Student: A methionine sits in a loop of the target, fungal Mms2, beside the strands where a 94-residue minibinder is modelled to lie.

The target sequence is: MASRKNFRLLDELEDGEKGKGDMSYSYGLADSDDVMMVNWSGTILGPHNTVFQNRIYTVKIVCGMDYPNVAPIVSFVTQINLPGVDPSTGSIDTRKFPVLNAWQPDKMIRSVLKDLRSAMAHEGSINRNLHQPPEGLVYDIEEEERE

The starting binder is: QVALILKIILSPAGARGLPQSGGLDPEIRRKVEKLRDLIKKKNEENKGKFTYKLDDILVSEDGDLFIVVKQSSSKADRSELRAFEKELLEAFNQ

In silico complex, binder last:
């Protein structure tokens, strides 16, 4: 289980750099020393012609012991105003995102990021008045700046 | 953890052959590898004060390149970050 998810994810990152995937999102281990490969970080470029355009969004992805038989737990790290995402915590209502709502073991982290970005593209284009939090780097960077 | 986001708007001359879907042009990939080498050299010169990592490469629908470089240190120095950002952009645009 762990070696299968690691092999798949490394293979996908390598394919993305060779131009075999959509380069509008990316993912990898949150800590390269996480030998259990539980904690992943995803990065999504805000879709063009939306309120999210040119912004970088980081999501936290937790692949538990039963991944990929069980969906990963996903939350936004970068503050975002998006239907289905709790604006105070970044927690995701899985019922609003088809891949997480109807998870199947052949899905992968890339599938989740694509689905999230698709939701951003849809909501960000039809609601041009959707107020967004201040554009920023990841949430953790703002906490570190107070030092 | 502080992140630099290099937004590279490709010139018309540099945009020739950019992928419209699915991947990086070989010339852009070579320039990205040049940045990886520069980051590696910078990390060796810093003697562990801080470490830079090329974390992500993203491409917009317009073909603009977004390169995310993170700095790992106990103390962020925005002056150092801006100086290195300029160095990376100059190297990329050579």
């Amino acid at each position: 289980m762990a070696s299968r998810k690691n092999f798949r994810l490394l293979d996908e990152l390598e394919d993305g750099e060779k131009g075999k995937g959509d380069m509008s999102y990316s993912y990898g281990l949150a800590d390269s020393d996480d030998v259990m490969m539980v904690n992943w970080s995803g990065t999504i470029l805000g879709p063009h012609n939306t309120v999210f355009q040119n912004r970088i969004y980081t999501v936290k992805i937790v692949c538990g012991m039963d991944y990929p038989n069980v969906a990963p737990i996903v939350s936004f790290v970068t503050q975002i105003n998006l239907p289905g995402v709790d604006p105070s915590t970044g927690s995701i209502d899985t019922r609003k995102f088809p891949v997480l709502n109807a998870w199947q073991p052949d899905k992968m982290i890339r599938s989740v990021l694509k689905d999230l970005r698709s939701a951003m593209a849809h909501e960000g284009s039809i609601n041009r008045n959707l107020h967004q939090p201040p554009e920023g780097l990841v949430y953790d960077i703002e906490e570190e700046e107070r030092e | 953890q502080v992140a630099l986001i290099l937004k590279i708007i490709l010139s018309p001359a540099g945009a020739r052959g950019l992928p419209q879907s699915g991947g990086l042009d070989p010339e852009i990939r070579r320039k990205v590898e040049k940045l990886r080498d520069l980051i590696k050299k910078k990390n060796e010169e810093n003697k562990g004060k801080f470490t830079y990592k090329l974390d992500d490469i993203l491409v917009s629908e317009d073909g603009d390149l977004f390169i995310v470089v993170k700095q790992s240190s106990s103390k962020a120095d925005r002056s150092e970050l801006r100086a290195f950002e300029k160095e990376l952009l100059e190297a990329f645009n050579q």

How does the binder meet this site?

Tutor: Every structure and binding outcome here is a computed prediction, with no assay behind it. Binder Val59 makes a backbone hydrogen bond with that methionine, target Met23. Nearby, the binder's strands cover target Tyr25, Thr43, Leu45 and Ile56, and one of its loops reaches target His48. Each mutant is compared with the incumbent, the best design so far.

Student: Binder Glu61, in that loop, rests against target His48, hydrogen-bonds to its backbone and forms a salt bridge with target Arg117. Does E61M make the association less stable?

Tutor: Yes, it is predicted to be less stable, and the mutant cannot be placed reliably on the target. Methionine has a similar reach but no carboxylate, so the likely cost is the loss of those polar bonds. Glu61 stays.

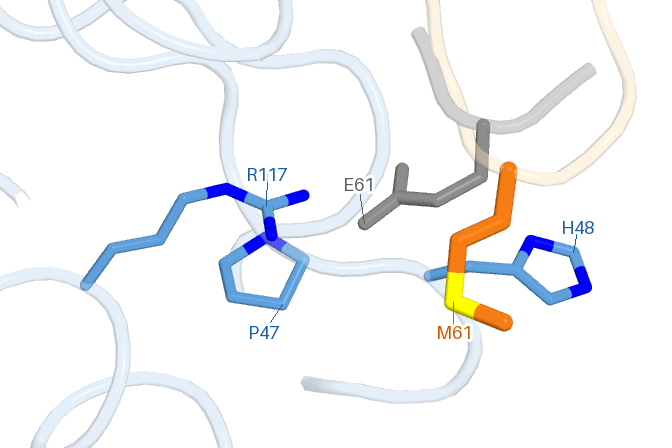
E61M beside target Pro47, His48 and Arg117, with the old side chain gray, the new one orange and the target's residues blue. The close-ups each come from a single predicted structure, whose polar contacts are dashed; the text counts only contacts that most of the models share.

Student: Binder Gln1, at the start of the chain, only grazes target Glu144. How does Q1L compare with the incumbent?

Tutor: It is predicted to bind comparably. Leucine makes no lasting contact with the target, and the glutamine probably contributed too little to be missed. The incumbent stands.

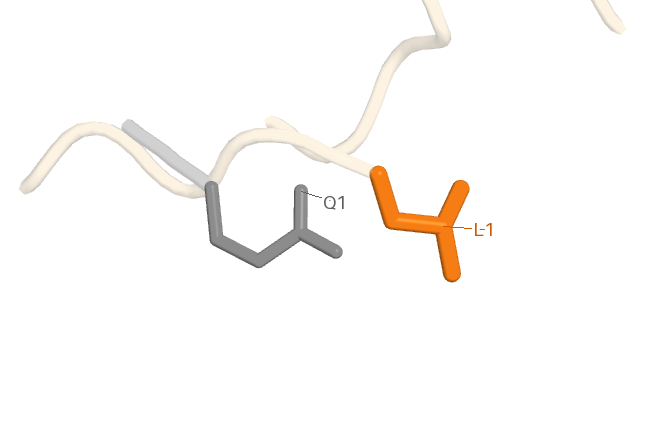
Q1L with the old binder overlaid on the new pose and no target residue near enough to draw.

Student: Back at Glu61, which holds target His48 and Arg117, does E61R gain or lose affinity?

Tutor: It loses predicted affinity, and its placement is uncertain. Arginine would put a positive charge near target Arg117. With both neutral and positive replacements faring worse, I infer that this spot prefers an acid.

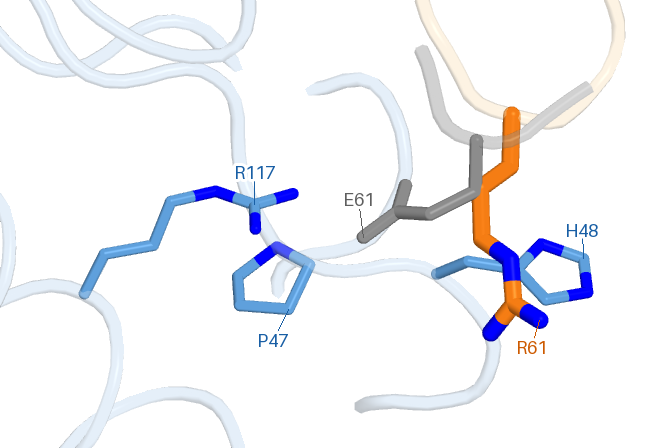
E61R with target Pro47, His48 and Arg117.

Student: Binder Phe84, in the second helix, has no persistent contact with the target. Does F84I destabilize the complex?

Tutor: No, the modelled complex becomes more stable, and this mutant is the new incumbent. Ile84 makes no persistent contact either, but the binder shifts and its Phe66 gains contact with target Ile56. A smaller side chain may change how the helix settles against the strands, though the contacts don't establish that.

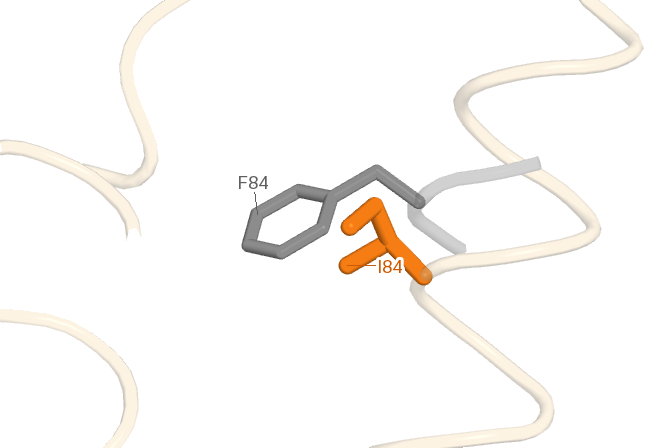
F84I with the old binder overlaid on the new pose and no target residue within drawing range.

Student: In this incumbent, Lys7 on the binder's first strand hydrogen-bonds to the backbone of target Asn54, lies against Ile56 and forms a salt bridge with Glu135. How does K7R compare?

Tutor: Its predicted binding is about the same, so Lys7 stays. Arginine only brushes target Asn54, and the contacts don't explain why losing the others costs so little. Keeping a long, positive side chain may be enough.

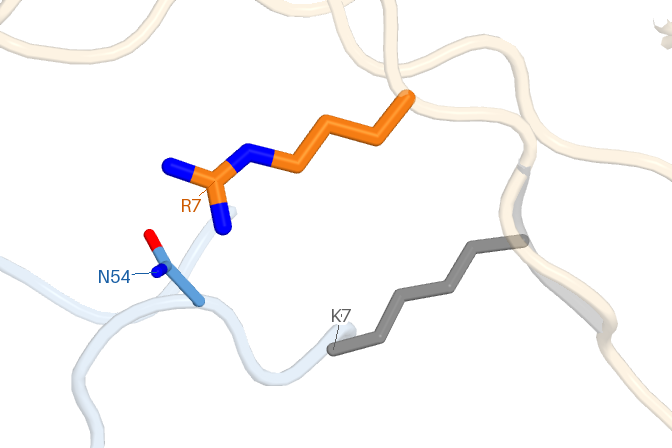
K7R near target Asn54, with the old binder overlaid on the new pose.

Student: Tell me whether K7F, replacing that same link to target Asn54, Ile56 and Glu135, gains or loses affinity.

Tutor: It is predicted to lose affinity, and no dependable binding arrangement emerges. A phenyl ring has neither a charge nor a hydrogen-bond donor, which probably suits this partly polar patch poorly. The substitution is dropped.

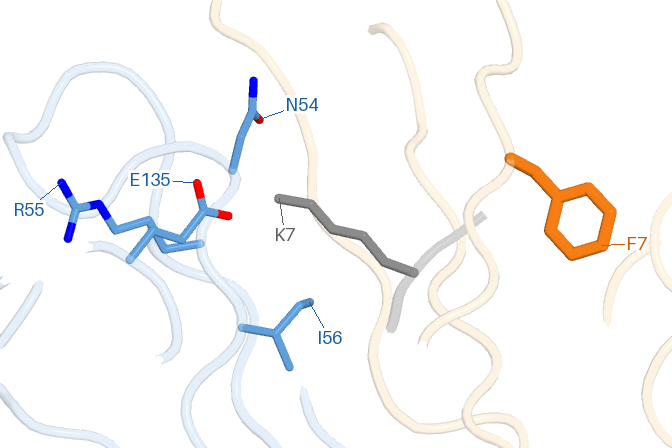
K7F overlaid on the earlier design's pose, with target Asn54, Arg55, Ile56 and Glu135.

Student: Binder Leu58, on the second strand, nestles against target Tyr25 and Leu45. Does L58R make the association less stable?

Tutor: Yes, far less stable in the prediction, with no trustworthy placement of the binder. Arginine would bring a long, charged side chain onto a hydrophobic patch, where shedding its water is likely to be costly. Leu58 remains.

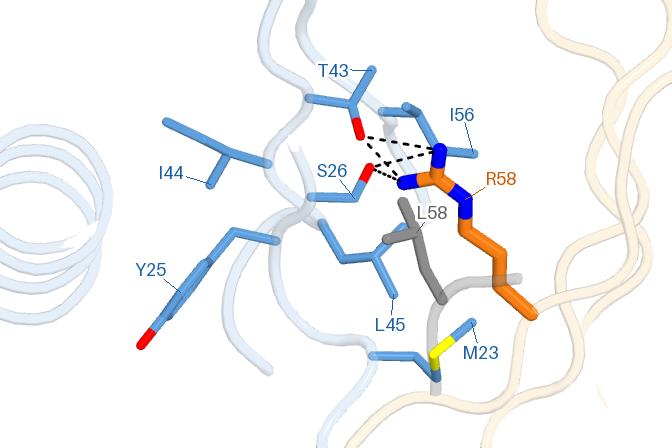
L58R among target Met23, Tyr25, Ser26, Thr43, Ile44, Leu45 and Ile56.

Student: Next door, binder Val59 leans on target Met23 and makes that backbone-to-backbone hydrogen bond with it. How does V59A compare with the incumbent?

Tutor: It is predicted to bind better and becomes the incumbent. Alanine keeps both interactions with Met23. The binder shifts, its Lys70 gains hydrogen bonds to target Thr43 and Thr58, and its Phe66 loses contact with target Ile56. A backbone bond needs no particular side chain, and trimming valine's branches may let the strands sit more favorably.

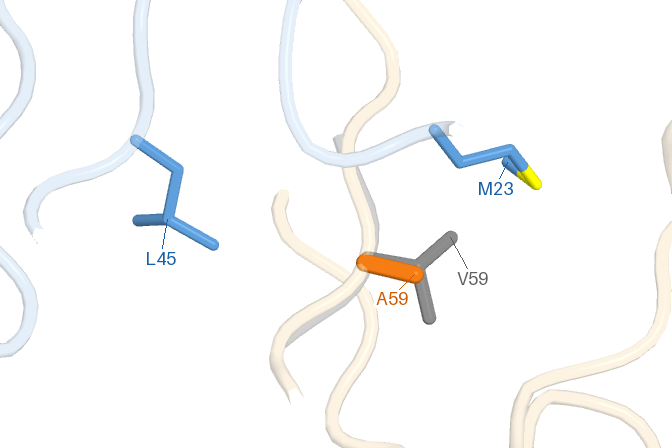
V59A with target Met23 and Leu45.

Student: Binder Asp56, on the same strand, hydrogen-bonds to target Ser26 and Thr43 and rests against the threonine. Does D56S gain or lose affinity?

Tutor: It gains predicted affinity and is carried forward. Yet serine only skims those residues, and binder Asp62 loses its hydrogen bond to target His48, so the contacts don't account for the gain. Perhaps partly burying a carboxylate against neutral partners costs more than its hydrogen bonds repay.

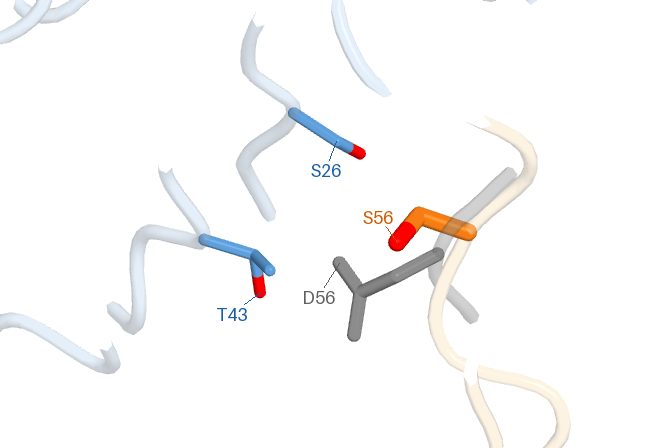
D56S with target Ser26 and Thr43.

Student: Binder Ile5, on the first strand, touches target Ile56 in the starting design but has no regular contact in the incumbent. Does I5L make the association less stable?

Tutor: No, the computed association is more stable, giving a new incumbent. Leucine has no regular target contact either, but binder Asp62 recovers its hydrogen bond to target His48. The effect is presumably indirect, with a differently branched side chain adjusting the binder's own packing.

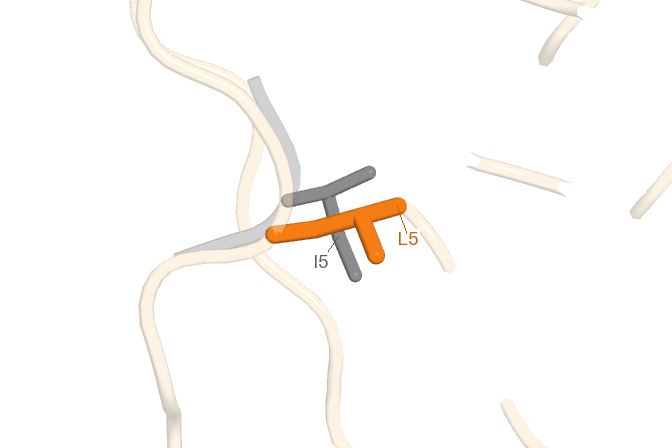
I5L, with no target residue close enough to show.

Student: Binder Pro19 is in a loop and makes no sustained contact with the target. After P19V, how does binding compare?

Tutor: It is expected to be comparable. Valine just reaches target Met23, probably too lightly to matter, so the proline is retained.

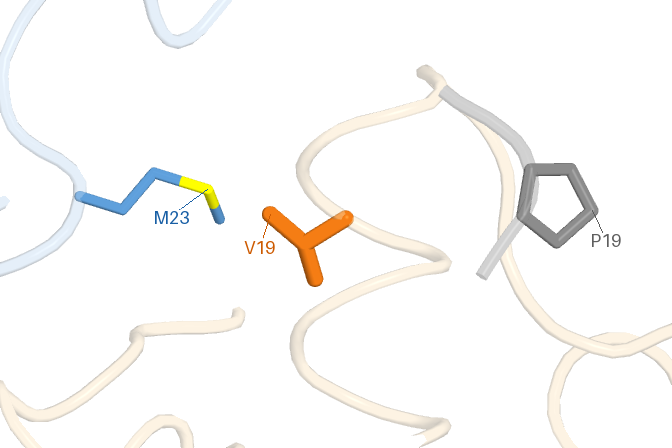
P19V near target Met23, with the old binder overlaid on the new pose.

Student: Binder Leu24, another loop residue, lies against target Met23 in the starting design but no longer does so consistently. Does L24F gain or lose affinity?

Tutor: Neither; predicted affinity is essentially unchanged. Phenylalanine finds no consistent contact, and extra hydrophobic surface is unlikely to help without a partner. The incumbent holds.

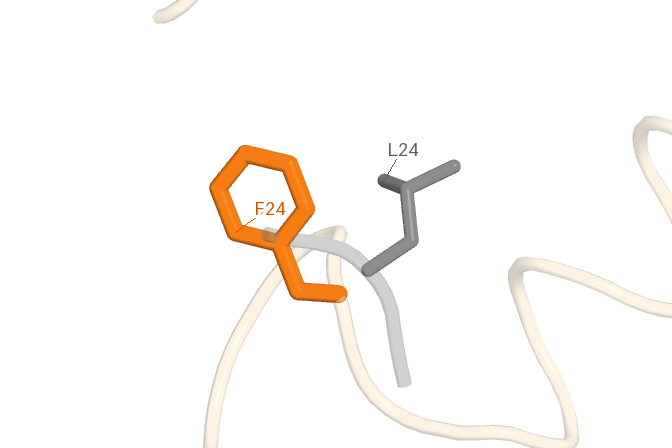
L24F, with no target residue near enough to appear.

Student: Binder Ser72, on the third strand, has no lasting target contact. Does S72R destabilize the association?

Tutor: No, modelled stability is about the same, and Ser72 stays. Arginine reaches the backbone of target Ala30 and makes a hydrogen bond. At the rim of an interface, such a bond may gain little over one to water, while restraining a flexible side chain has a cost.

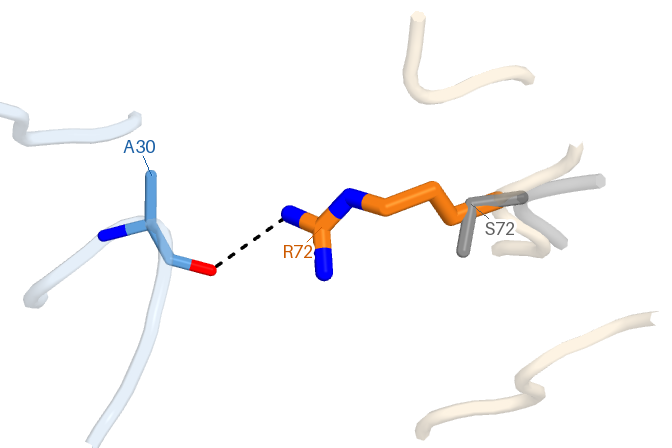
S72R with target Ala30.

Student: Binder Lys7 still engages target Asn54, Ile56 and Glu135. How does K7A compare with the incumbent?

Tutor: It is predicted to bind worse and is not kept. Alanine has only a faint contact with target Ile56, and the hydrogen bond and salt bridge are gone. Since a small and a large nonpolar residue both fall short while arginine is tolerated, positive charge on a long side chain seems to be what counts.

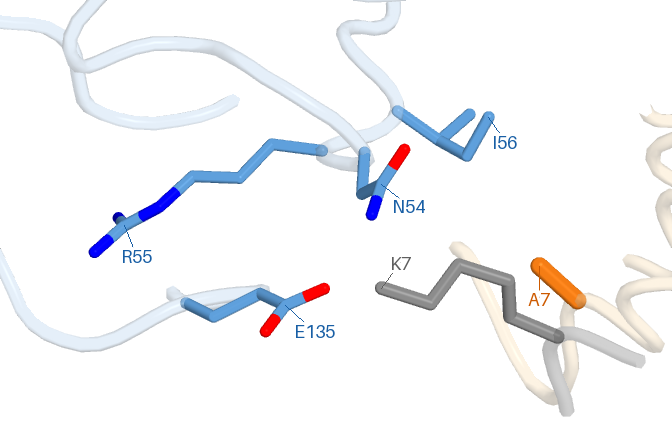
K7A with target Asn54, Arg55, Ile56 and Glu135.

Student: Binder Leu58 still sits against target Tyr25 and Leu45. Tell me whether L58F gains or loses affinity.

Tutor: It loses predicted affinity, even though the ring keeps those contacts and also reaches target Met23, Ser24, Ser26, Thr43 and Ile56. Touching more of the target can mean crowding it. Taken with the arginine mutant, this suggests a spot that suits a nonpolar side chain of about leucine's size.

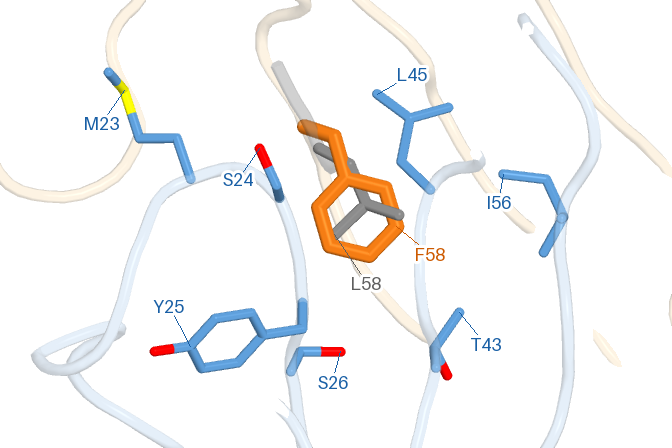
L58F among target Met23, Ser24, Tyr25, Ser26, Thr43, Leu45 and Ile56.

Student: Which design comes out best overall?

Tutor: The one carrying I5L+D56S+V59A+F84I. It is predicted to bind far better than the starting design, and its interface is modelled with confidence.

Its sequence is: QVALLLKIILSPAGARGLPQSGGLDPEIRRKVEKLRDLIKKKNEENKGKFTYKLDSILASEDGDLFIVVKQSSSKADRSELRAIEKELLEAFNQ

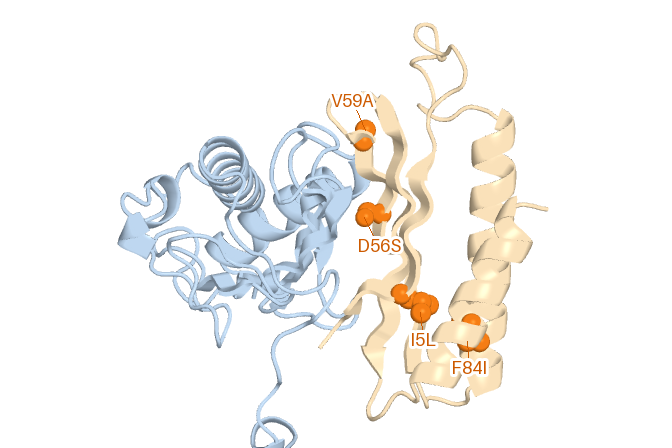
The final complex, with the target pale blue, the binder pale orange and the side chains that differ from the start as orange spheres.

Student: So what does this target want from a binder?

Tutor: The predictions favor a hydrophobic center with well-matched charges around it. Binder Leu58 supplies a medium aliphatic side chain for target Tyr25 and Leu45. An acid at binder position 61 serves target His48 and Arg117, and a long, positive residue suits position 7, near target Asn54 and Glu135. Small side chains are favored on the second strand: Ala59, which keeps the backbone bond to target Met23, and Ser56, near target Ser26 and Thr43.

Other contacts complete the modelled interface, though no substitution tests them. Binder Leu4 and Val68 cover target Ile56, and binder Phe66 lies against target Leu45 and Asn54. Binder Asp55 hydrogen-bonds to target Thr43, Lys70 to Thr43 and Thr58, and Asp62 to His48.

The predictions argue against arginine or an aromatic ring at binder position 58, against losing the acid at 61, and against nonpolar residues at 7. They show little return from changes at the fringe, at positions 1, 19, 24 and 72. They do favor Leu5 and Ile84, so the binder's own packing deserves attention even where it makes no lasting contact with the target.